# A minibinder for a bacterial DUF3127 domain-containing protein

The target is a DUF3127 domain-containing protein from bacteria.

Target sequence: MKILGRIAEIKGSQQVSDTFRKRSFVVEYAENPQFPEYISFELIQDRCELLDSFQPGQEVEVSFNLKGRKWVNPEGETKYFNSLQAWRIEVPNNNGEQMPAIESSTSANNSMNDEDDLPF

Starting binder sequence: NEEEEEEDEDEMYMFALQVYEFLAEEIGGLSRSDFRYLIRLVENPDTDPEEALSKFYAIIKKRKQ

Modelled complex:
Amino acid sequence: MKILGRIAEIKGSQQVSDTFRKRSFVVEYAENPQFPEYISFELIQDRCELLDSFQPGQEVEVSFNLKGRKWVNPEGETKYFNSLQAWRIEVPNNNGEQMPAIESSTSANNSMNDEDDLPF
Amino acid sequence: NEEEEEEDEDEMYMFALQVYEFLAEEIGGLSRSDFRYLIRLVENPDTDPEEALSKFYAIIKKRKQ
Repeated sequence: MKILGRIAEIKGSQQVSDTFRKRSFVVEYAENPQFPEYISFELIQDRCELLDSFQPGQEVEVSFNLKGRKWVNPEGETKYFNSLQAWRIEVPNNNGEQMPAIESSTSANNSMNDEDDLPF
Repeated sequence: NEEEEEEDEDEMYMFALQVYEFLAEEIGGLSRSDFRYLIRLVENPDTDPEEALSKFYAIIKKRKQ
């Protein structure tokens, strides 16, 4: 399954055990701009790193699996849990528009990139 | 199969986390020691994960009554 949206929030990675880590993030999905939906996704294990190239405010396409679990507690009550587990995050196809990485590089430096118009 | 077993283990942790979060909200917050206890229970190879979650549930619910 896949949606197009804008990253609203990125949470920190959580080391759950010695062998399992996860990371949550939220996407604003607004097919109708008047009624945005805020959808929480989970990244598991090495997929936590997929967000390292992204930041809040960025438009993305998220590919995910819909996961659901049924649990009967000791009192005989049935509970249902759902999660959206992302497995790919991509920049949408935007006519070659790229985030200008720019900054300035300066002679004084911050180890940067050059750009065409440095104030120094 | 190795990949398949790894995914089953991941799903076990996600399930345990979902149960933990449900109980933390219902009971008003659990300690870090409670979280570590749950993880130890589900990691025990002699115990079925669903049984481990039921044990955790029963202990936490009794403690709050």

Nothing here is measured experimentally; all structures and effects on binding are computed predictions.

1. Q18W with S54L is expected to weaken binding relative to the starting design, which serves as the reference until a mutant betters it. Binder Gln18 lies against target Phe81 and hydrogen-bonds to the backbone of target Asn82; tryptophan keeps only the packing. Binder Leu54 gains contact with target Trp71, Asn73 and Pro74, but binder Phe22 leaves Trp71. The lost hydrogen bond may outweigh the added nonpolar contact, though the edits cannot be separated. Neither is kept.

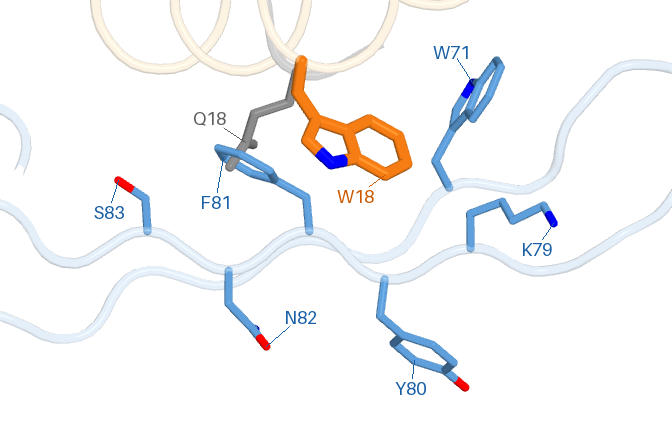
Q18W near target Trp71, Phe81 and Asn82, with the old side chain gray, the new one orange and target residues blue. Only one of the repeated predictions is pictured each time, with dashes for its possible hydrogen bonds; a bond that most other predictions lack is treated as absent in the text.

2. Think of Q18L with Y57R as a large predicted downgrade to binding. The mutant cannot be placed reliably on the target, so its contacts are unknown. Leucine cannot make the side-chain hydrogen bond of binder Gln18, and arginine replaces a ring that rests against target Trp71, Asn73, Pro74 and Glu75. Either loss could matter, and the reference stands.

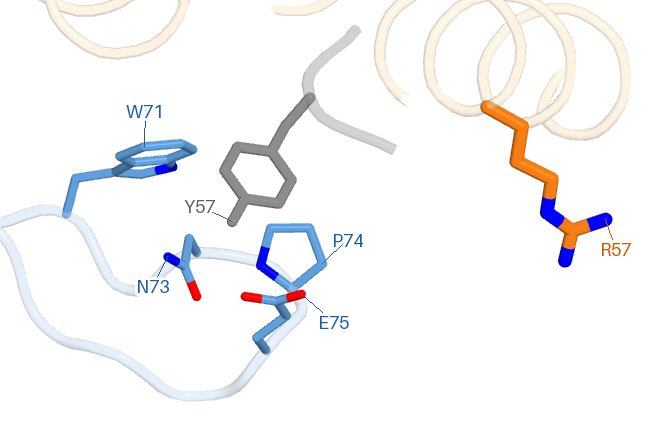
Y57R laid onto the earlier design's pose, beside target Trp71, Asn73, Pro74 and Glu75.

3. Our model estimates that D10N, S54N and Y57F together boost binding. Binder Asn54 hydrogen-bonds to target Trp71 and meets target Pro74, both of which serine only grazes. Binder Phe57 keeps the ring's packing while giving up a hydrogen bond to target Glu75. Binder Asn10, like aspartate, touches target Phe20 and Ile44 and bonds to Gln45. The new bond to Trp71 is a plausible, unproven source of the gain. This mutant becomes the reference.

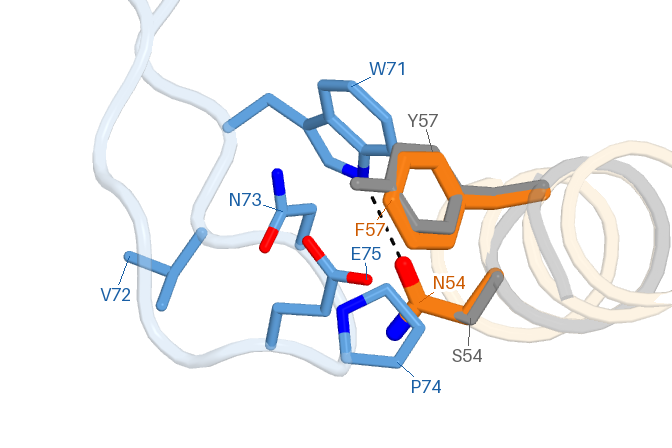
Y57F and S54N beside target Trp71, Asn73, Pro74 and Glu75.

4. For F22H with A58L, the predicted outcome is a binder likely tighter than the reference. Binder His22 stays against target Lys79 and Phe81 but lets go of Trp71. Binder Leu58 reaches target Pro74, where alanine makes no lasting contact, and binder Glu11 gains packing with target Lys67. Proline's nonpolar ring is a natural partner for leucine, which may explain part of the benefit. Both edits are carried forward.

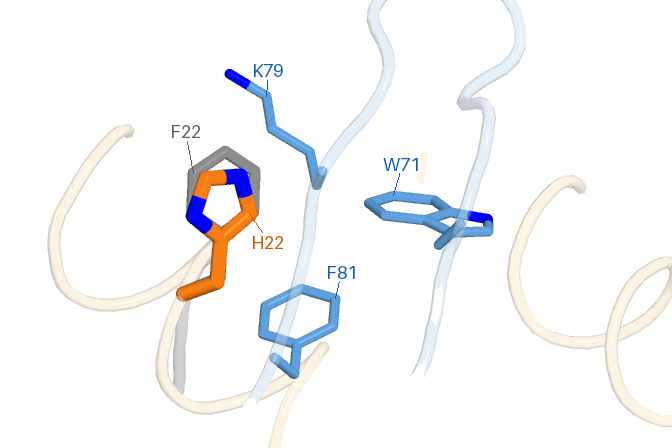
F22H among target Trp71, Lys79 and Phe81.

5. If the binder is edited by N10T and F15Y, it is predicted to bind much less strongly. Binder Thr10 loses the hydrogen bond to target Gln45. Binder Tyr15 bonds to the backbone of target Lys70 but gives up target Phe81, suggesting that the hydroxyl shifts the ring. Elsewhere, binder Phe35 leaves target Val16, and binder Leu23 replaces Glu50 against target Trp71. Both edits are dropped.

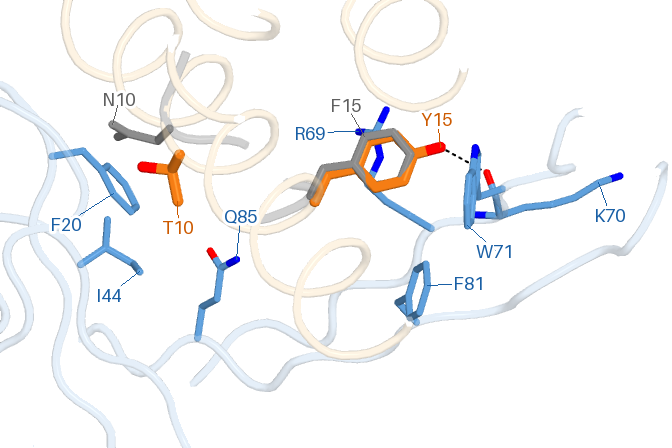
F15Y and N10T with target Phe20, Ile44, Lys70, Trp71 and Phe81.

6. E11R with S33A is expected to leave binding about as it is. Binder Glu11 touches target Lys67, forms a salt bridge and a backbone hydrogen bond with target Arg69, and bonds to target Gln85. Arginine merely brushes Arg69, while binder position 33 has no stable contact in either form. The contacts do not explain why so much is lost so cheaply. The reference is unchanged.

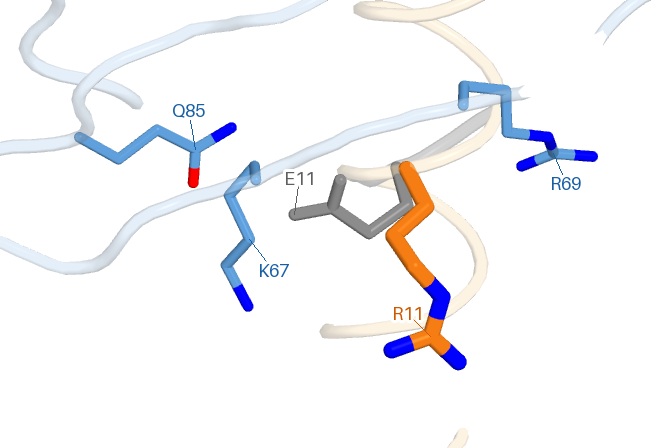
E11R near target Lys67, Arg69 and Gln85.

7. Think of Y13F, E43R and E50D as a modelled downgrade to binding. Without the hydroxyl, binder Phe13 retains target Phe20 but loses both packing and a hydrogen bond with target Ser17. The shorter binder Asp50 scarcely reaches target Trp71, which binder Leu53 now contacts. A new salt bridge from binder Arg43 to target Asp18 apparently fails to compensate, and the edits are set aside.

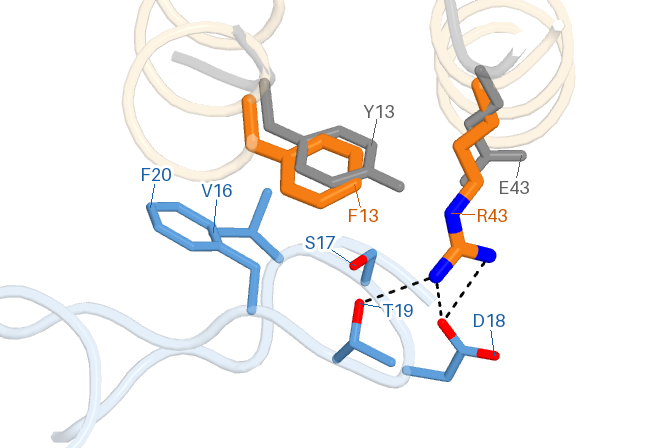
Y13F and E43R beside target Ser17, Asp18 and Phe20.

8. Our model estimates that F15M, Q18K and E50Q leave binding essentially unchanged. Binder Met15 touches target Arg69, Trp71 and Phe81, as phenylalanine does. Binder Lys18 preserves both the contact with target Phe81 and the bond to the target Asn82 backbone, so a long hydrogen-bond donor seems to suffice there. Binder Gln50 trades target Trp71 for a bond to the target Lys70 backbone. None is adopted.

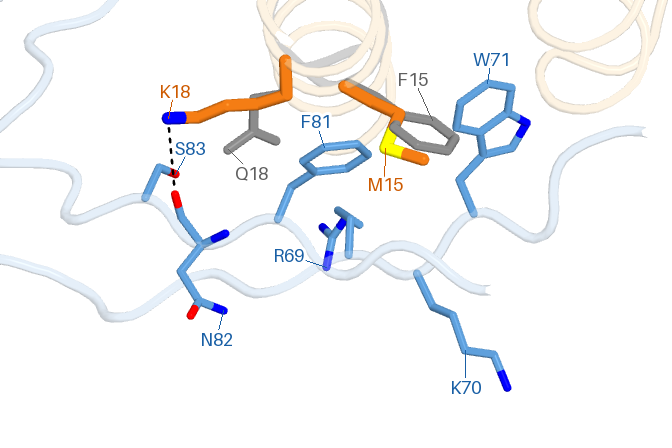
F15M and Q18K with target Arg69, Trp71, Phe81 and Asn82.

9. For E11K, F15L and I39T, the computed outcome is a binder likely looser than the reference. Binder Lys11 retains only the backbone hydrogen bond with target Arg69. Binder Leu15 misses target Trp71, as does binder Glu50, and binder Thr39 largely withdraws from target Val16. Since charge reversal at position 11 is tolerated in mutant 6, lost packing is the likelier cause. The reference holds.

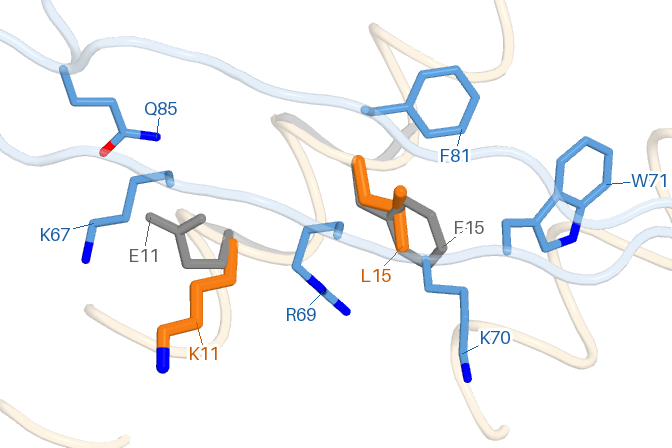
E11K and F15L near target Lys67, Arg69, Trp71 and Phe81.

10. Edited by L17H and K61M, the binder is predicted to bind about as strongly as before. Binder His17 keeps leucine's contacts with target Val16 and Lys22 and adds a hydrogen bond to the latter. Binder Met61 forfeits the salt bridge to target Glu75. Gain and loss may cancel, or both may be minor. Neither edit is retained.

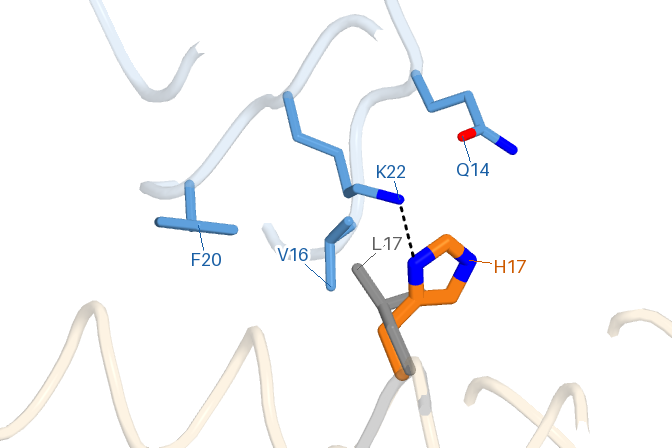
L17H beside target Val16, Phe20 and Lys22.

11. M14Y, L58V and K61Y are expected to weaken binding greatly. Binder Met14 lies among target Phe20, Lys22, Glu42 and Ile44; tyrosine exchanges Phe20 for target Ser83, and binder Tyr13 loses its bond to target Ser17. A rigid ring may fit poorly where flexible methionine adapts. Binder Val58 still meets target Pro74, while binder Tyr61 lies against target Glu75 without a salt bridge. All are discarded.

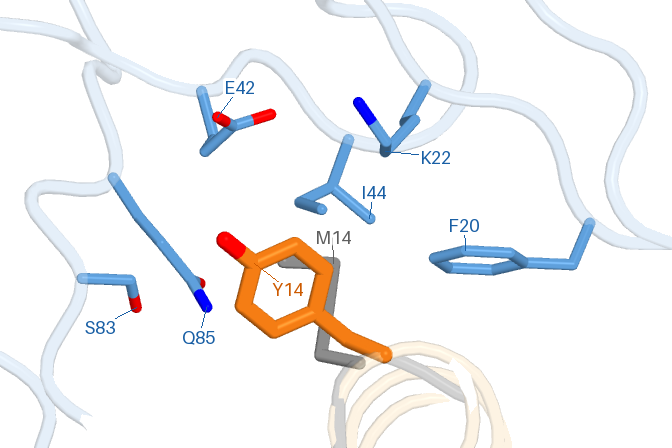
M14Y among target Phe20, Lys22, Glu42, Ile44 and Ser83.

12. Think of E11I with F57Y as neutral for predicted binding. Binder Ile11 rests against target Arg69 with none of glutamate's polar bonds, again suggesting a permissive position. Binder Tyr57 regains its hydrogen bond to target Glu75 as binder Lys61 loses its salt bridge to that residue, so one partner may simply replace another. The reference stays.

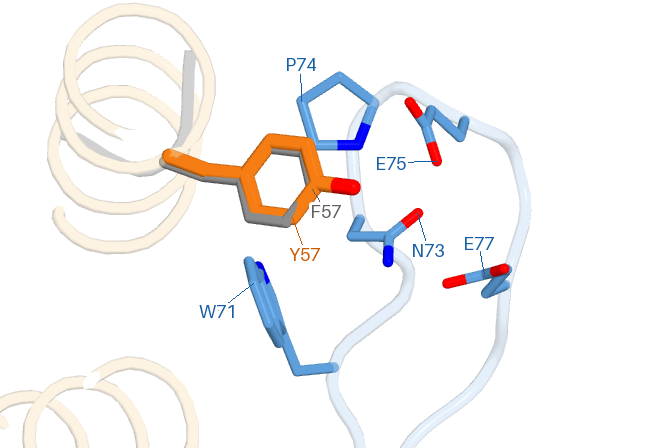
F57Y beside target Trp71, Asn73, Pro74 and Glu75.

13. Our model estimates that E9S, M14Y and E50K diminish binding. Binder Tyr14 again reaches target Ser83, this time keeping target Phe20 and losing Lys22. Nearby, binder Asn10 and Tyr13 lose their bonds to target Gln45 and Ser17, supporting the idea that a ring at 14 unsettles its neighbors. Binder Ser9 gives up only a faint contact, and binder Lys50 swaps target Trp71 for the target Lys70 backbone. Nothing is carried forward.

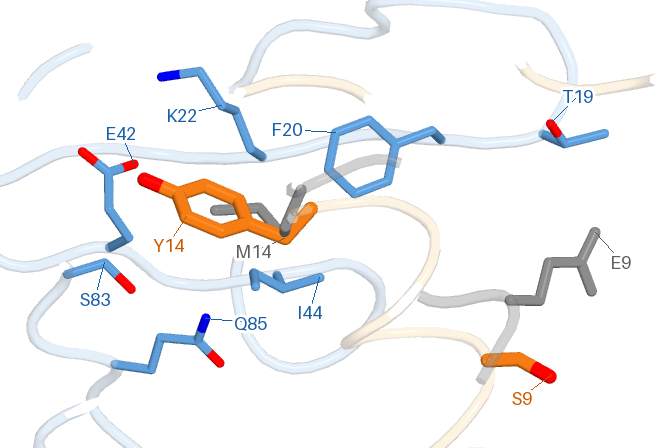
M14Y and E9S with target Thr19, Phe20, Ile44 and Ser83.

14. For E26T with L53A, the predicted outcome is a binder likely tighter than the reference. Binder Ala53 sits against target Trp71, which the larger leucine only skims, and binder Thr26 sheds a marginal contact with target Lys79. Binder Leu23 also reaches Trp71, and binder Glu7 forms a salt bridge with target Lys67. Less bulk may let the helices settle closer around the tryptophan. Both edits enter the reference.

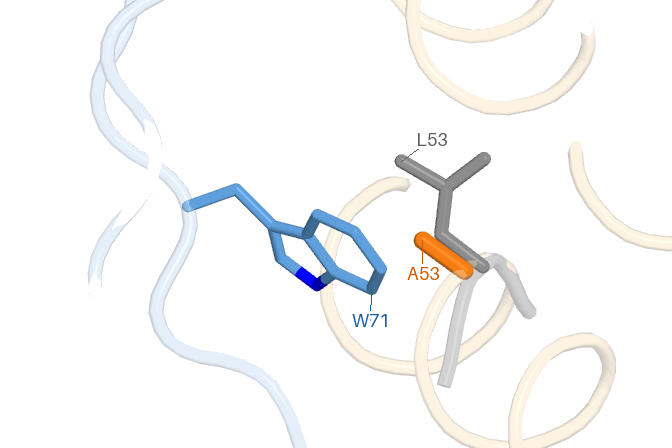
L53A next to target Trp71.

15. If the binder is edited by F15E and Q18F, it is expected to bind far less strongly. Binder Glu15 gains a salt bridge to target Arg69 but abandons target Trp71 and Phe81, and binder Leu23 also leaves Trp71. Binder Phe18 keeps Phe81 but cannot bond to the target Asn82 backbone. A charge pair appears to be poor compensation for these losses, and neither edit is kept.

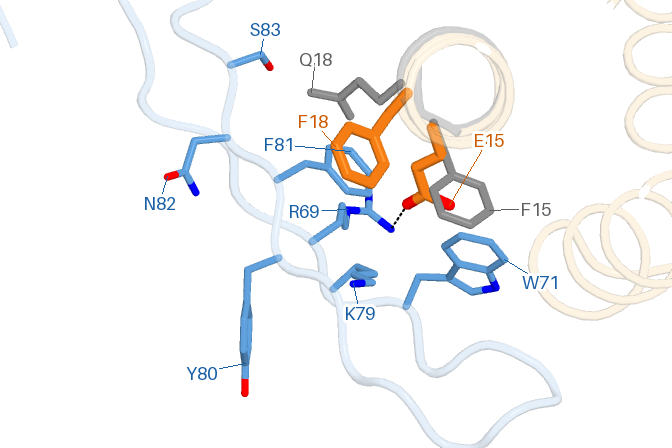
F15E and Q18F near target Arg69, Trp71, Phe81 and Asn82.

16. E9R, M14F and F57I are expected to weaken binding sharply. Binder Phe14 leaves target Phe20 and, like tyrosine, reaches target Ser83. Binder Ile57 holds only target Pro74, losing Trp71, Asn73 and Glu75, probably because a branched chain cannot span the surface a ring covers. Binder Arg9 finds no lasting partner. Either packing change could account for the drop, and the reference stands.

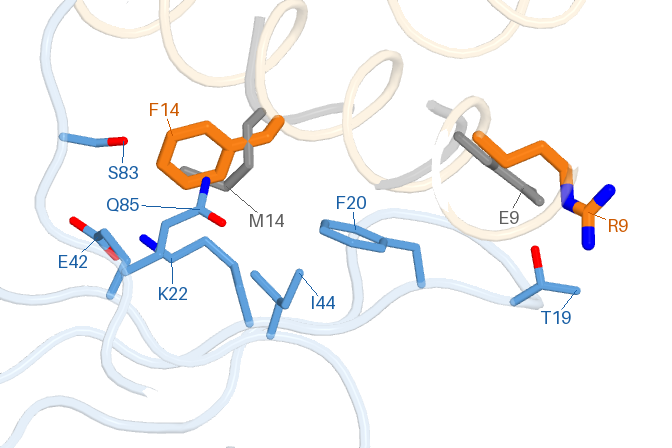
M14F and E9R with target Thr19, Phe20, Glu42, Ile44 and Ser83.

17. Think of F15M with N54Q as a large computed downgrade to binding. The longer binder Gln54 still touches target Pro74 but bonds to the backbone of target Val72 instead of to Trp71. Binder Met15 now reaches only target Arg69. Because methionine keeps its aromatic partners in mutant 8, the fault may lie with Gln54 or with methionine in these altered surroundings. Both edits are dropped.

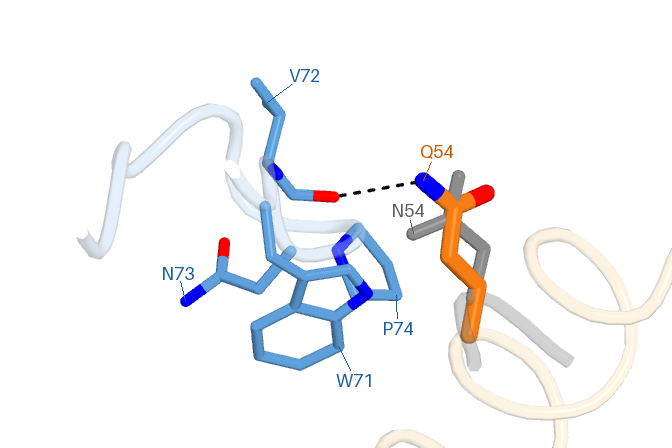
N54Q beside target Trp71, Val72 and Pro74.

18. Our model estimates that Y13L with K61M diminishes binding. Binder Leu13 keeps target Phe20 but loses target Ser17, and binder Met61 gives up the salt bridge to target Glu75. Binder Asn10 also slips off Phe20. K61M appears in the neutral mutant 10, so the missing tyrosine is the stronger suspect, consistent with mutant 7. The reference is unchanged.

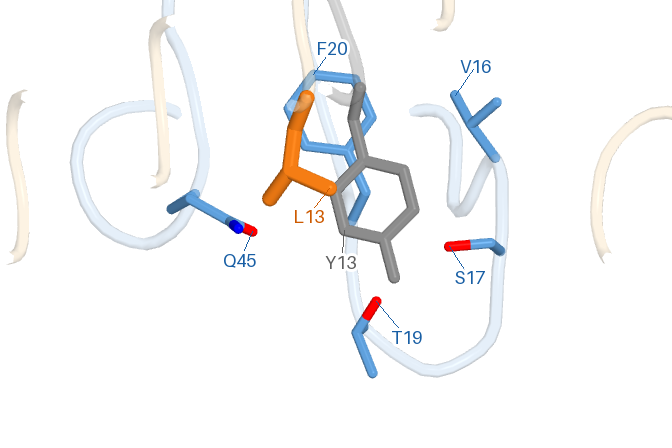
Y13L near target Ser17, Thr19 and Phe20.

19. For N10W with V19Y, the predicted outcome is a binder likely far looser than the reference. No dependable arrangement of the complex emerges, so contacts cannot explain the result. In the reference, binder Asn10 sits against target Phe20 and Ile44, and binder Val19 against target Trp71 and Phe81. Large rings may overcrowd either site. Neither edit is adopted.

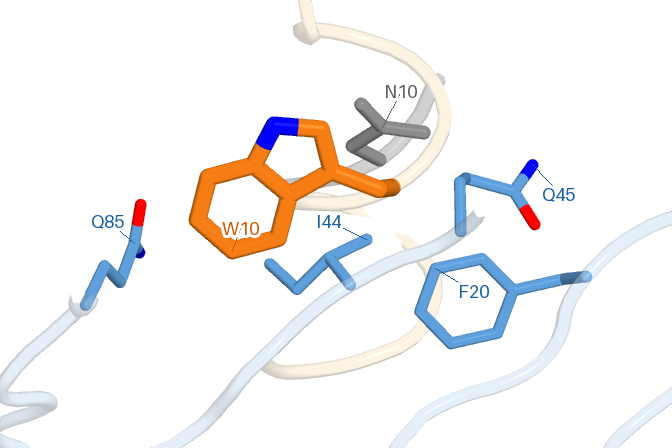
N10W with target Phe20, Ile44 and Gln45.

The best design overall is mutant 14, which carries D10N, F22H, E26T, L53A, S54N, Y57F and A58L. It is predicted to bind far better than the starting design, and its interface is modelled with confidence.

Final binder sequence: NEEEEEEDENEMYMFALQVYEHLAETIGGLSRSDFRYLIRLVENPDTDPEEAANKFFLIIKKRKQ

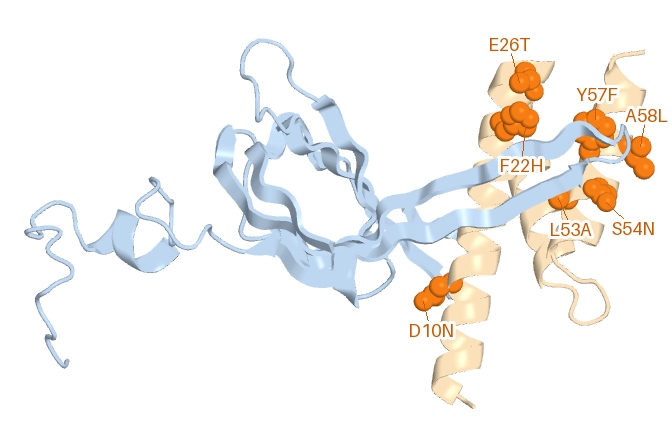
The whole final complex, with the target pale blue, the binder pale orange and side chains that differ from the start as orange spheres.

The predictions favor a binder that surrounds target Trp71 and covers the neighboring Phe81 and Pro74, although every mutant combines edits, so preferences at single positions are inferences. On the binder's first helix, Phe15 spans target Arg69, Trp71 and Phe81, supported by binder Val19, His22 and Leu23. Position 18 is best served by a long donor, glutamine or lysine, that reaches the target Asn82 backbone. On the third helix, the favored set is a small Ala53, an Asn54 that bonds to target Trp71, an aromatic ring at 57, and a nonpolar Leu58 against target Pro74.

At a second patch, around target Phe20 and Ile44, the predictions favor a compact polar binder Asn10 that bonds to target Gln45, a Tyr13 whose hydroxyl can reach target Ser17, and a flexible Met14. Binder positions 11, 17 and 61 appear more forgiving. The predictions disfavor rings at binder positions 14 and 18, added bulk at 10 and 19 together, and loss of the tyrosine at 13 or the ring at 57. They also disfavor edits at 15 or 54 that give up contact with the target's aromatic residues, even when a new salt bridge or hydrogen bond comes in exchange.